Shaping a nanobody against adenosylmethionine decarboxylase

The target is adenosylmethionine decarboxylase from Flavobacteriales, an enzyme of polyamine synthesis, and this sequence may be just one domain of it. The site is the face of a helix and a nearby strand, with a mix of acidic, polar and hydrophobic side chains.

Target sequence: MLQQGTILGLHILQTLTSSKIQKLTDYESCHLFLDSLLLANKLEKVGESHFIFENKSFTTAICLKESHICIHTWPEINRVTMDVYLCNYSGNNNQKVHDISKEIAFFFEAEIVSSNEIYR

Starting nanobody: EVQLVESGGGLVQPGGSLTLSCAASGSTFSSYTMAWYRQAPGKKRELVAGITSKGATHYMDSVKGRFTISRDNAKNSVYLQMNSLRAEDTAVYYCAAKPADSSGDFQYWGQGTLVTVSS

Folding the sequences together gives this model.
Amino acid sequence: MLQQGTILGLHILQTLTSSKIQKLTDYESCHLFLDSLLLANKLEKVGESHFIFENKSFTTAICLKESHICIHTWPEINRVTMDVYLCNYSGNNNQKVHDISKEIAFFFEAEIVSSNEIYR
Amino acid sequence: EVQLVESGGGLVQPGGSLTLSCAASGSTFSSYTMAWYRQAPGKKRELVAGITSKGATHYMDSVKGRFTISRDNAKNSVYLQMNSLRAEDTAVYYCAAKPADSSGDFQYWGQGTLVTVSS
Repeated sequence: MLQQGTILGLHILQTLTSSKIQKLTDYESCHLFLDSLLLANKLEKVGESHFIFENKSFTTAICLKESHICIHTWPEINRVTMDVYLCNYSGNNNQKVHDISKEIAFFFEAEIVSSNEIYR
Repeated sequence: EVQLVESGGGLVQPGGSLTLSCAASGSTFSSYTMAWYRQAPGKKRELVAGITSKGATHYMDSVKGRFTISRDNAKNSVYLQMNSLRAEDTAVYYCAAKPADSSGDFQYWGQGTLVTVSS
């Protein structure tokens, strides 16, 4: 039974910078990477939505049984904003949140401009 | 709408090589993301390798450097060159396809081809 004040998981929010514009404008490649990453981490996708803008930047939100991953690219300013939140209801996922965040930054060949870790 | 037929599976010794082929029929192969998945007995189906409509590739860690995915849009085919095969590569291999800008799961699947790596 969940109680008031229960911390449900780790939420990492990052701003990334990357000069690899082809990565920031290729939703297809990013989506293939994300599907592979979810399988490798045994995370189940329950829904997702995305949009590709005229300049080929993209935004995507992936609903997971354990919460979500969101990514938005800004090729015009060499930026990616992203967040990863996994709840710990059925097991400790904190390390997965860290690992997934690192793999996403690596995919974009990015440097981390800021990173915030929130337990919620 | 898209039919996928795999071929090239078989029995091979450890350290050997195989090339899997997947022929697609139907419309607009060149606008599809293609992938190879595999499923060993008692295990979940896993992505082995993927290739985007523009040729970008992705591999699972355990096959990097040993497997190569490629596509030939003129022949509507995707290939998986498997080298340095190990017993752990034994599985049914499936070809899969989805439209390039789809956020959904792979929606077209072949029937699978069995690869057995054994002495």

Every structure here is a computed model, and every binding outcome is a prediction rather than a measurement. Residues are numbered sequentially, without an antibody scheme.

At the start, the binder's Thr33 in CDR1 and Thr52 and Ser53 in CDR2 gather around target Glu28 on the helix. CDR3 reaches target His31 on the same helix and His50 on the strand. Each variant is made from, and compared with, the best design so far, called the template.

The first variant is Ala100→Lys + Asp101→Asn, both in CDR3. Ala100 rests against target Glu28, and Asp101 makes a backbone hydrogen bond to target His50. For this variant, predicted binding improves, and it becomes the template. Both contacts survive, and Asn101 also meets target Ile52. Making the loop more positive near Glu28 may help, though the two changes are not tested separately.

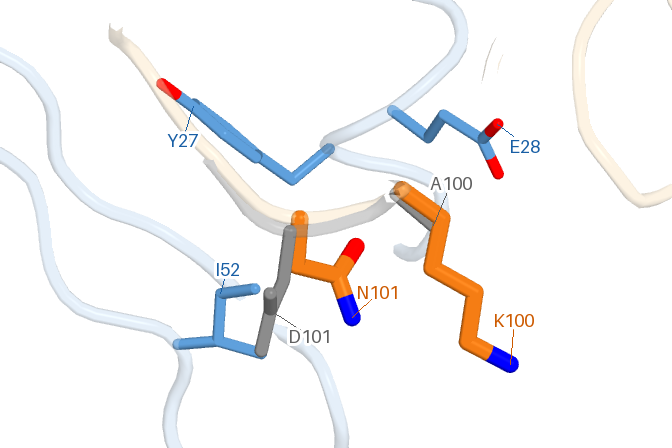
Ala100→Lys + Asp101→Asn beside target Tyr27, Glu28 and Ile52, with old side chains gray, new ones orange and target residues blue. Only one of the repeated predictions is pictured each time, with dashes for its possible hydrogen bonds; a bond that most other predictions lack is treated as absent in the text.

Ile51→Met + Ser53→Met alters CDR2, where Ile51 grazes target Leu32 and Ser53 hydrogen-bonds to target Glu28 through backbone and side chain. The predicted strength of binding shrinks sharply, and no reliable complex emerges. Methionine cannot replace the serine hydroxyl, which may loosen the hold on Glu28.

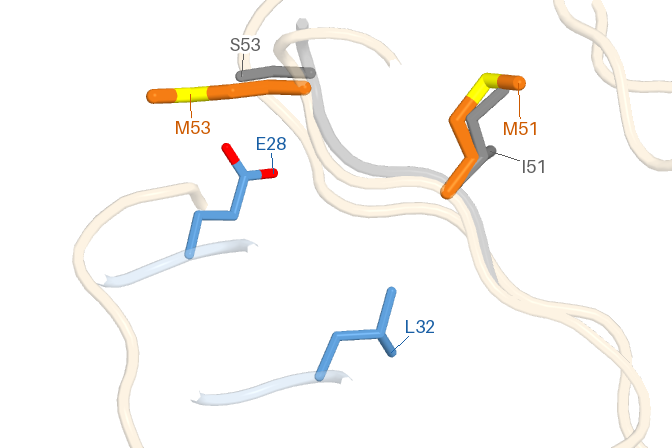
Ile51→Met + Ser53→Met overlaid on the template's pose, near target Glu28 and Leu32.

Ser53→Asn + Ser103→Lys changes that same partner of Glu28, plus a CDR3 serine that hydrogen-bonds to target His31 and His50 and lies against Glu48. The prediction: binding far down against the template. The model cannot place the binder with confidence, perhaps because one or both sites need a short polar side chain.

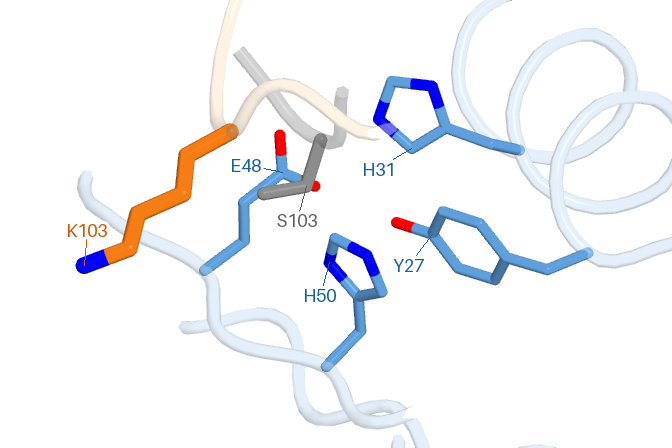
Ser103→Lys with target Tyr27, His31, Glu48 and His50.

In CDR2, Thr52→Asn + Ala56→Tyr replaces a threonine nestled against target Glu28 and Ser29 and an alanine that brushes Ser29. In the model, the pair appears to impair binding severely. The binder's position is uncertain, but lost threonine packing or crowding by tyrosine could be responsible.

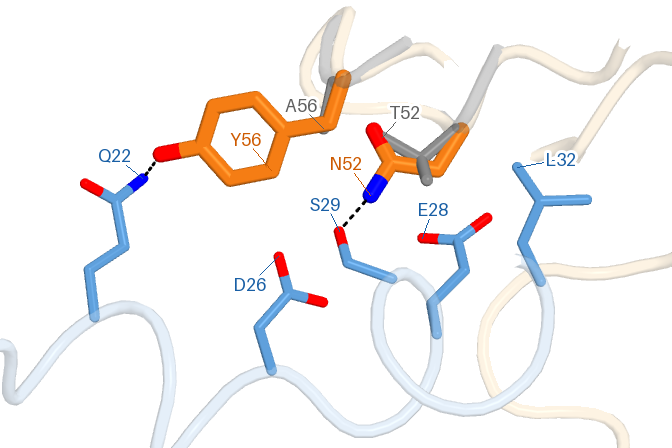
Thr52→Asn + Ala56→Tyr with target Asp26, Glu28, Ser29 and Leu32.

Thr52→Arg + Ser103→Thr changes the threonine against target Glu28 and Ser29 and the serine bonded to target His31 and His50. Applied to this binder, it is predicted to be highly detrimental. No dependable pose results, and either larger side chain may disturb a close fit.

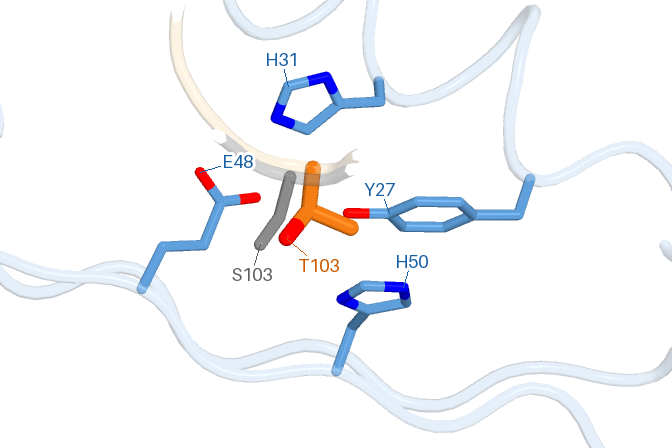
Ser103→Thr overlaid on the template's pose, near target Tyr27, His31, Glu48 and His50.

With Ile51→Leu + Lys98→Leu, the isoleucine near target Leu32 changes along with a CDR3 lysine that hydrogen-bonds to target His31 and forms a salt bridge with Asp35. Versus the template, this variant is expected to bind far worse, and its placement is unresolved. Leucine can make neither of the lysine's polar interactions, a plausible cause.

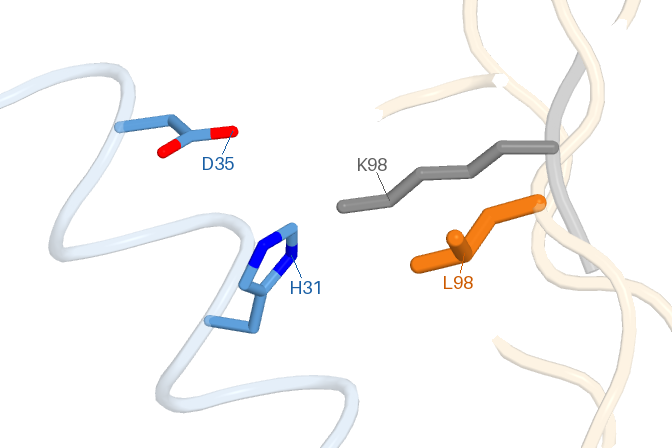
Lys98→Leu with target His31 and Asp35.

Next comes Thr33→Asn + Ser103→Arg. Thr33 hydrogen-bonds to target Glu28 and touches Leu32, while Ser103 sits against target Glu48 and His50. For this variant, computed binding deteriorates greatly. There is no trustworthy complex to inspect, but arginine may be too long for the serine's place, and asparagine may meet Glu28 less well.

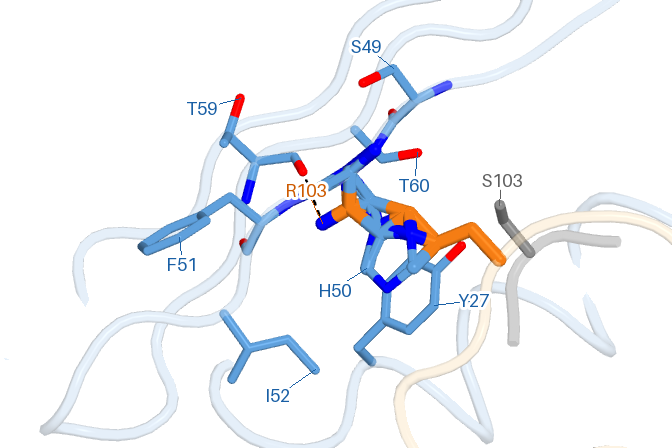
Ser103→Arg with target Tyr27, Ser49, His50, Phe51 and Ile52.

His58→Leu + Lys98→Arg involves two residues facing the helix. His58 in CDR2 hydrogen-bonds to target Ser29 and leans on Leu32 and Phe33, while Lys98 holds target His31 and Asp35. The predicted strength of binding grows substantially, and this becomes the template.

Leu58 gives up the Ser29 bonds and covers target Leu32, Phe33 and Ser36. Arg98 keeps the lysine's interactions and also packs against His31. Elsewhere, binder Met60 now reaches target Ser36 and Leu39, and binder Ser102 takes over the backbone bond to His31 from Ser103, which loses its packing on the strand. Leucine probably suits this greasy patch, and arginine adds a flat surface while keeping the charge. Either or both could account for the gain.

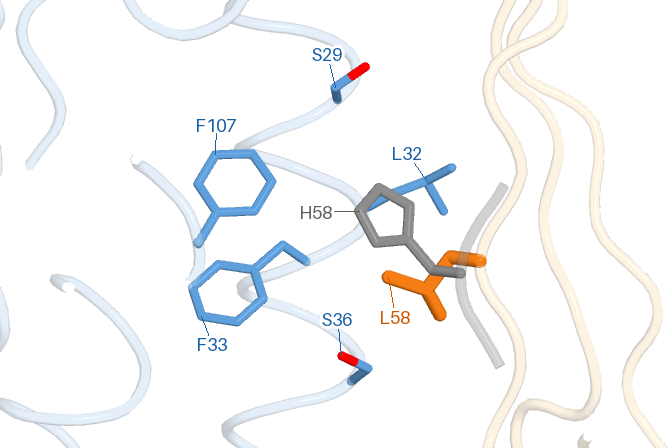
His58→Leu with target Ser29, Leu32, Phe33 and Ser36.

Arg98→Lys + Ser103→Val restores lysine opposite target His31 and Asp35 and removes the hydroxyl bonded to target His50. The modelled result: binding far down against the template. Lys98 keeps the polar contacts but not the packing on His31, and Val103 touches target Glu48 and His50 without a hydrogen bond. Binder Asn101 gains target Tyr27, but Leu58 and Met60 lose contact with target Ser36, and Met60 with Leu39. The new packing seems too little to cover these losses.

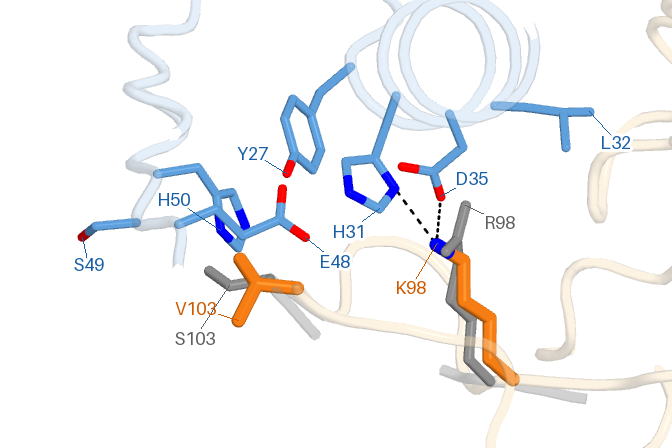
Arg98→Lys + Ser103→Val with target His31, Asp35, Glu48 and His50.

Tyr32→His + Arg98→His replaces a CDR1 tyrosine that skims target Glu28 and the arginine paired with target Asp35. In the prediction, it appears to impair binding heavily, leaving no clear pose. Histidine is shorter than arginine and mostly neutral, so it probably cannot maintain the salt bridge.

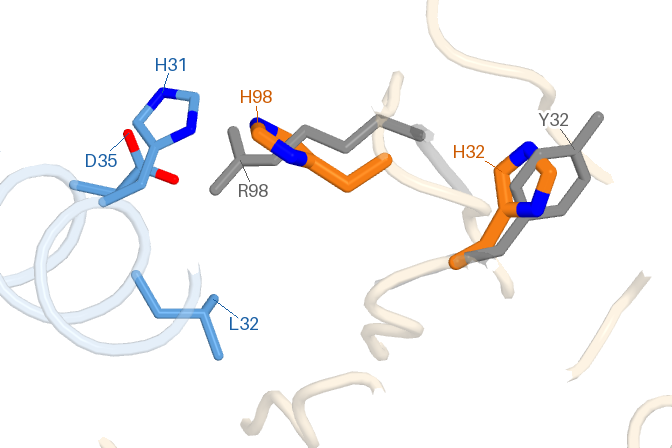
Tyr32→His + Arg98→His overlaid on the template's pose, near target His31, Leu32 and Asp35.

In Gly50→Met + Asn101→Phe, the CDR2 glycine lies just within reach of target Leu32, and the asparagine touches target Ile52 and makes a backbone bond to His50. The pair is predicted to be strongly detrimental. The complex is poorly defined, possibly because the added bulk keeps the loops from settling against the target.

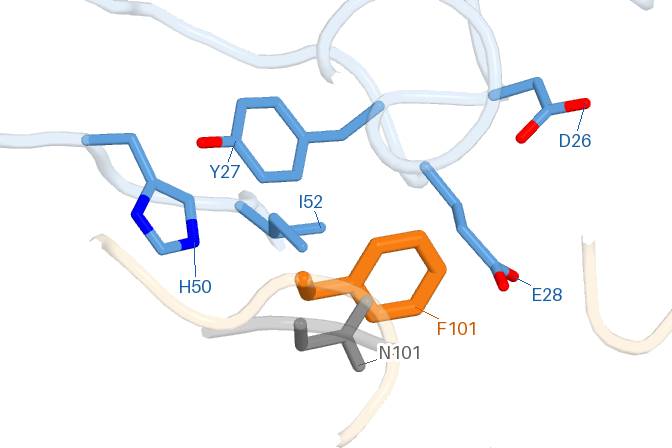
Asn101→Phe overlaid on the template's pose, near target Tyr27, Glu28, His50 and Ile52.

Thr33→Tyr + Asn101→Phe swaps aromatic rings for the threonine at target Glu28 and Leu32 and the asparagine at target His50 and Ile52. Versus the template, it is predicted to bind much worse, with no convincing arrangement. Tyrosine keeps a hydroxyl, but probably holds it too far out to reproduce the bond to Glu28.

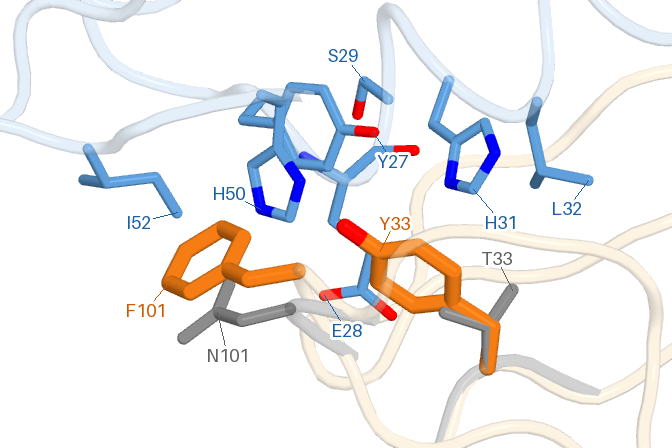
Thr33→Tyr + Asn101→Phe overlaid on the template's pose, near target Glu28, Leu32, His50 and Ile52.

Arg98→Tyr + Ser103→Thr alters CDR3's links to target His31 and Asp35 on the helix and His50 on the strand. For this variant, expected binding deteriorates steeply. The model settles on no firm pose. Losing the positive charge opposite Asp35 is a likely contributor, though threonine may also cost something.

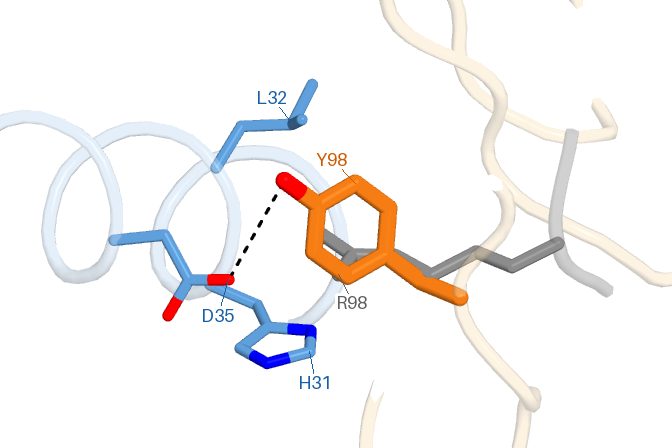
Arg98→Tyr with target His31, Leu32 and Asp35.

Gly50→Leu + Ala56→Asn enlarges two CDR2 residues that lightly touch target Leu32 and Ser29, respectively. The computed strength of binding shrinks drastically, and the binder cannot be reliably placed. Such faint contacts do not explain the drop, although small residues here may leave room for the helix.

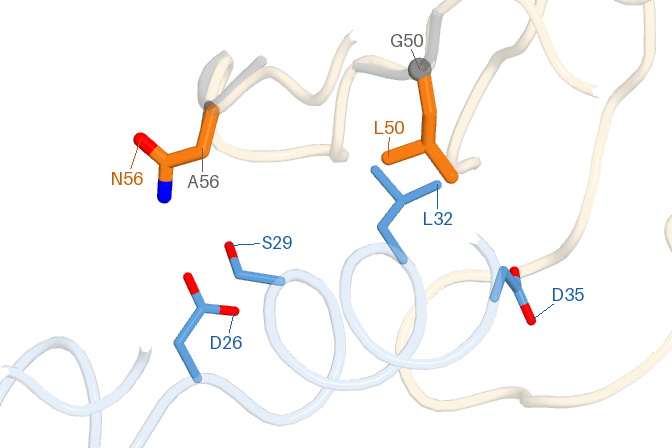
Gly50→Leu + Ala56→Asn overlaid on the template's pose, near target Asp26, Ser29, Leu32 and Asp35.

Thr33→Tyr + Arg98→Thr changes partners of two acids on the target helix, Glu28 and Asp35. The prediction: binding down against the template. The binder adopts a different pose, with Tyr33 against the target's Glu103 and Phe106 and Thr98 making no lasting contact. Disturbing both polar anchors may release it from its original position.

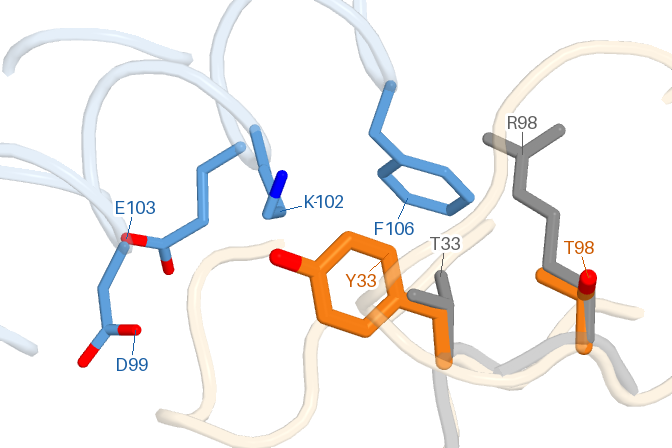
Thr33→Tyr + Arg98→Thr with the template overlaid on the variant's pose, near target Asp99, Lys102, Glu103 and Phe106.

Ser103→Thr + Gly104→Ser changes the serine bonded to target His50 and its CDR3 neighbor, which grazes target His31 and Glu48. In the model, this appears to impair binding. Thr103 touches His50 without the hydrogen bond, Ser104 adds no firm contact, and binder Ser102 loses its backbone bond to His31. Even a little extra bulk may shift this stretch of loop.

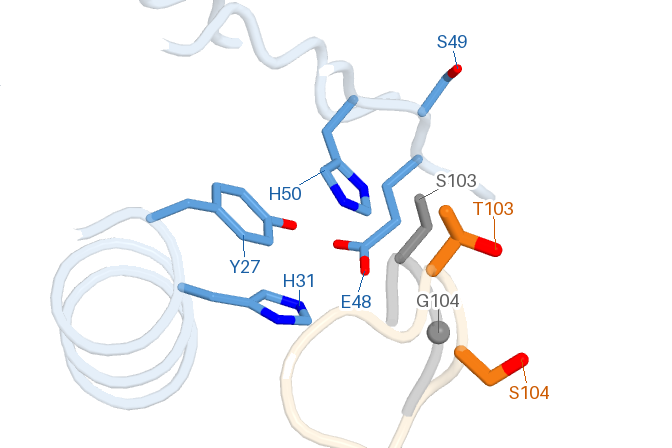
Ser103→Thr + Gly104→Ser with target Tyr27, His31, Glu48 and His50.

Thr57→Ile + Lys100→Ala replaces a CDR2 residue with no persistent target contact and the lysine resting on target Glu28. It is predicted to be roughly neutral for binding, so the template stays. Ile57 finds no steady partner and Ala100 still touches Glu28, though binder Phe106 loses contact with target Leu32. The charge at 100 seems dispensable, hinting that Asn101 matters more in the first variant.

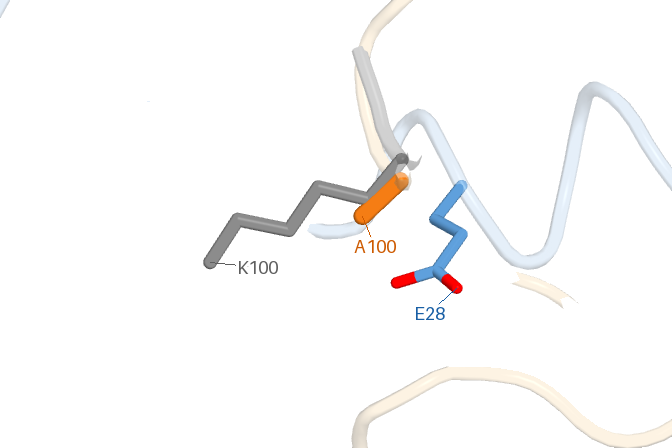
Lys100→Ala with target Glu28.

Leu58→Thr + Arg98→Tyr replaces the leucine over target Leu32, Phe33 and Ser36 and the arginine at target His31 and Asp35. Versus the template, it is expected to bind far worse, and no well-defined complex forms. Threonine probably covers less of the hydrophobic patch, and tyrosine cannot supply a salt bridge.

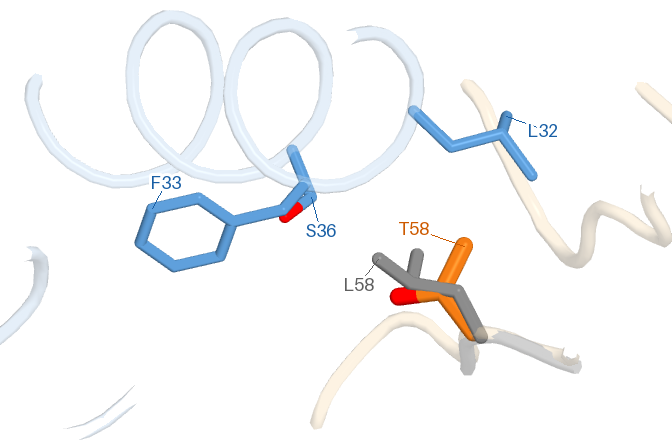
Leu58→Thr overlaid on the template's pose, near target Leu32, Phe33 and Ser36.

Thr33→Ile + Gly104→Ala changes the threonine bonded to target Glu28 and the glycine beside target His31 and Glu48. For this variant, predicted binding deteriorates sharply, and the pose is uncertain. Isoleucine's lack of a hydroxyl may be the cause, or alanine may restrict the bend of CDR3.

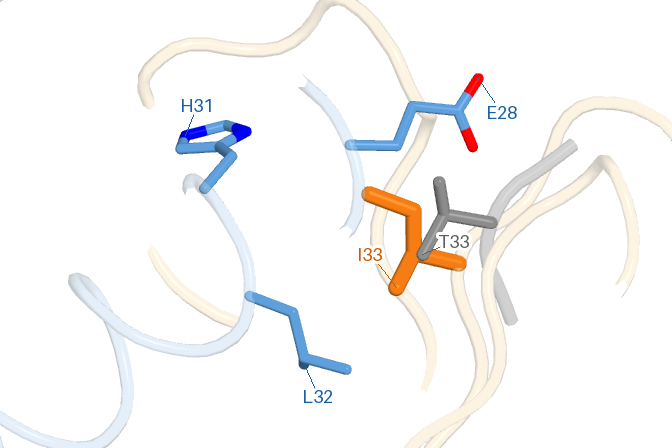
Thr33→Ile with target Glu28, His31 and Leu32.

The best design overall carries His58→Leu + Lys98→Arg + Ala100→Lys + Asp101→Asn. It is predicted to bind far better than the starting nanobody, and its interface is modelled with confidence.

Final sequence: EVQLVESGGGLVQPGGSLTLSCAASGSTFSSYTMAWYRQAPGKKRELVAGITSKGATLYMDSVKGRFTISRDNAKNSVYLQMNSLRAEDTAVYYCAARPKNSSGDFQYWGQGTLVTVSS

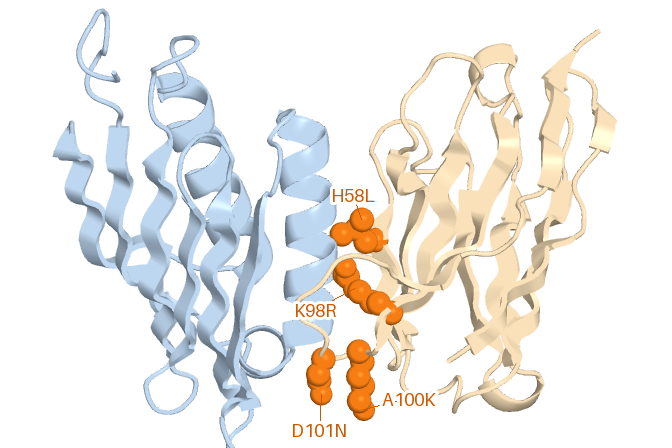
The whole final complex, with the target pale blue, the binder pale orange and side chains that differ from the start as orange spheres.

Against this target, the predictions favor a binder that follows the changing chemistry of the helix. Around target Glu28, that means short hydroxyl side chains at binder positions 33, 52 and 53. Opposite target His31 and Asp35, it means a long positive residue at 98, and over target Leu32, Phe33 and Ser36, a hydrophobic one at 58. Arginine and leucine are the best pair tried, with framework Met60 extending the contact to target Leu39. Along the strand, the favored design holds target His50 through the backbone of Asn101 and the hydroxyl of Ser103.

Binder positions 57 and 100 look tolerant. The predictions argue against removing the charge at 98, replacing the hydroxyl residues around target Glu28, putting phenylalanine at 101, or enlarging the binder's Gly50, Ala56, Ser103 or Gly104. Because every variant carries two changes, these warnings are firmest where they recur with different partners, at binder positions 33, 98 and 103.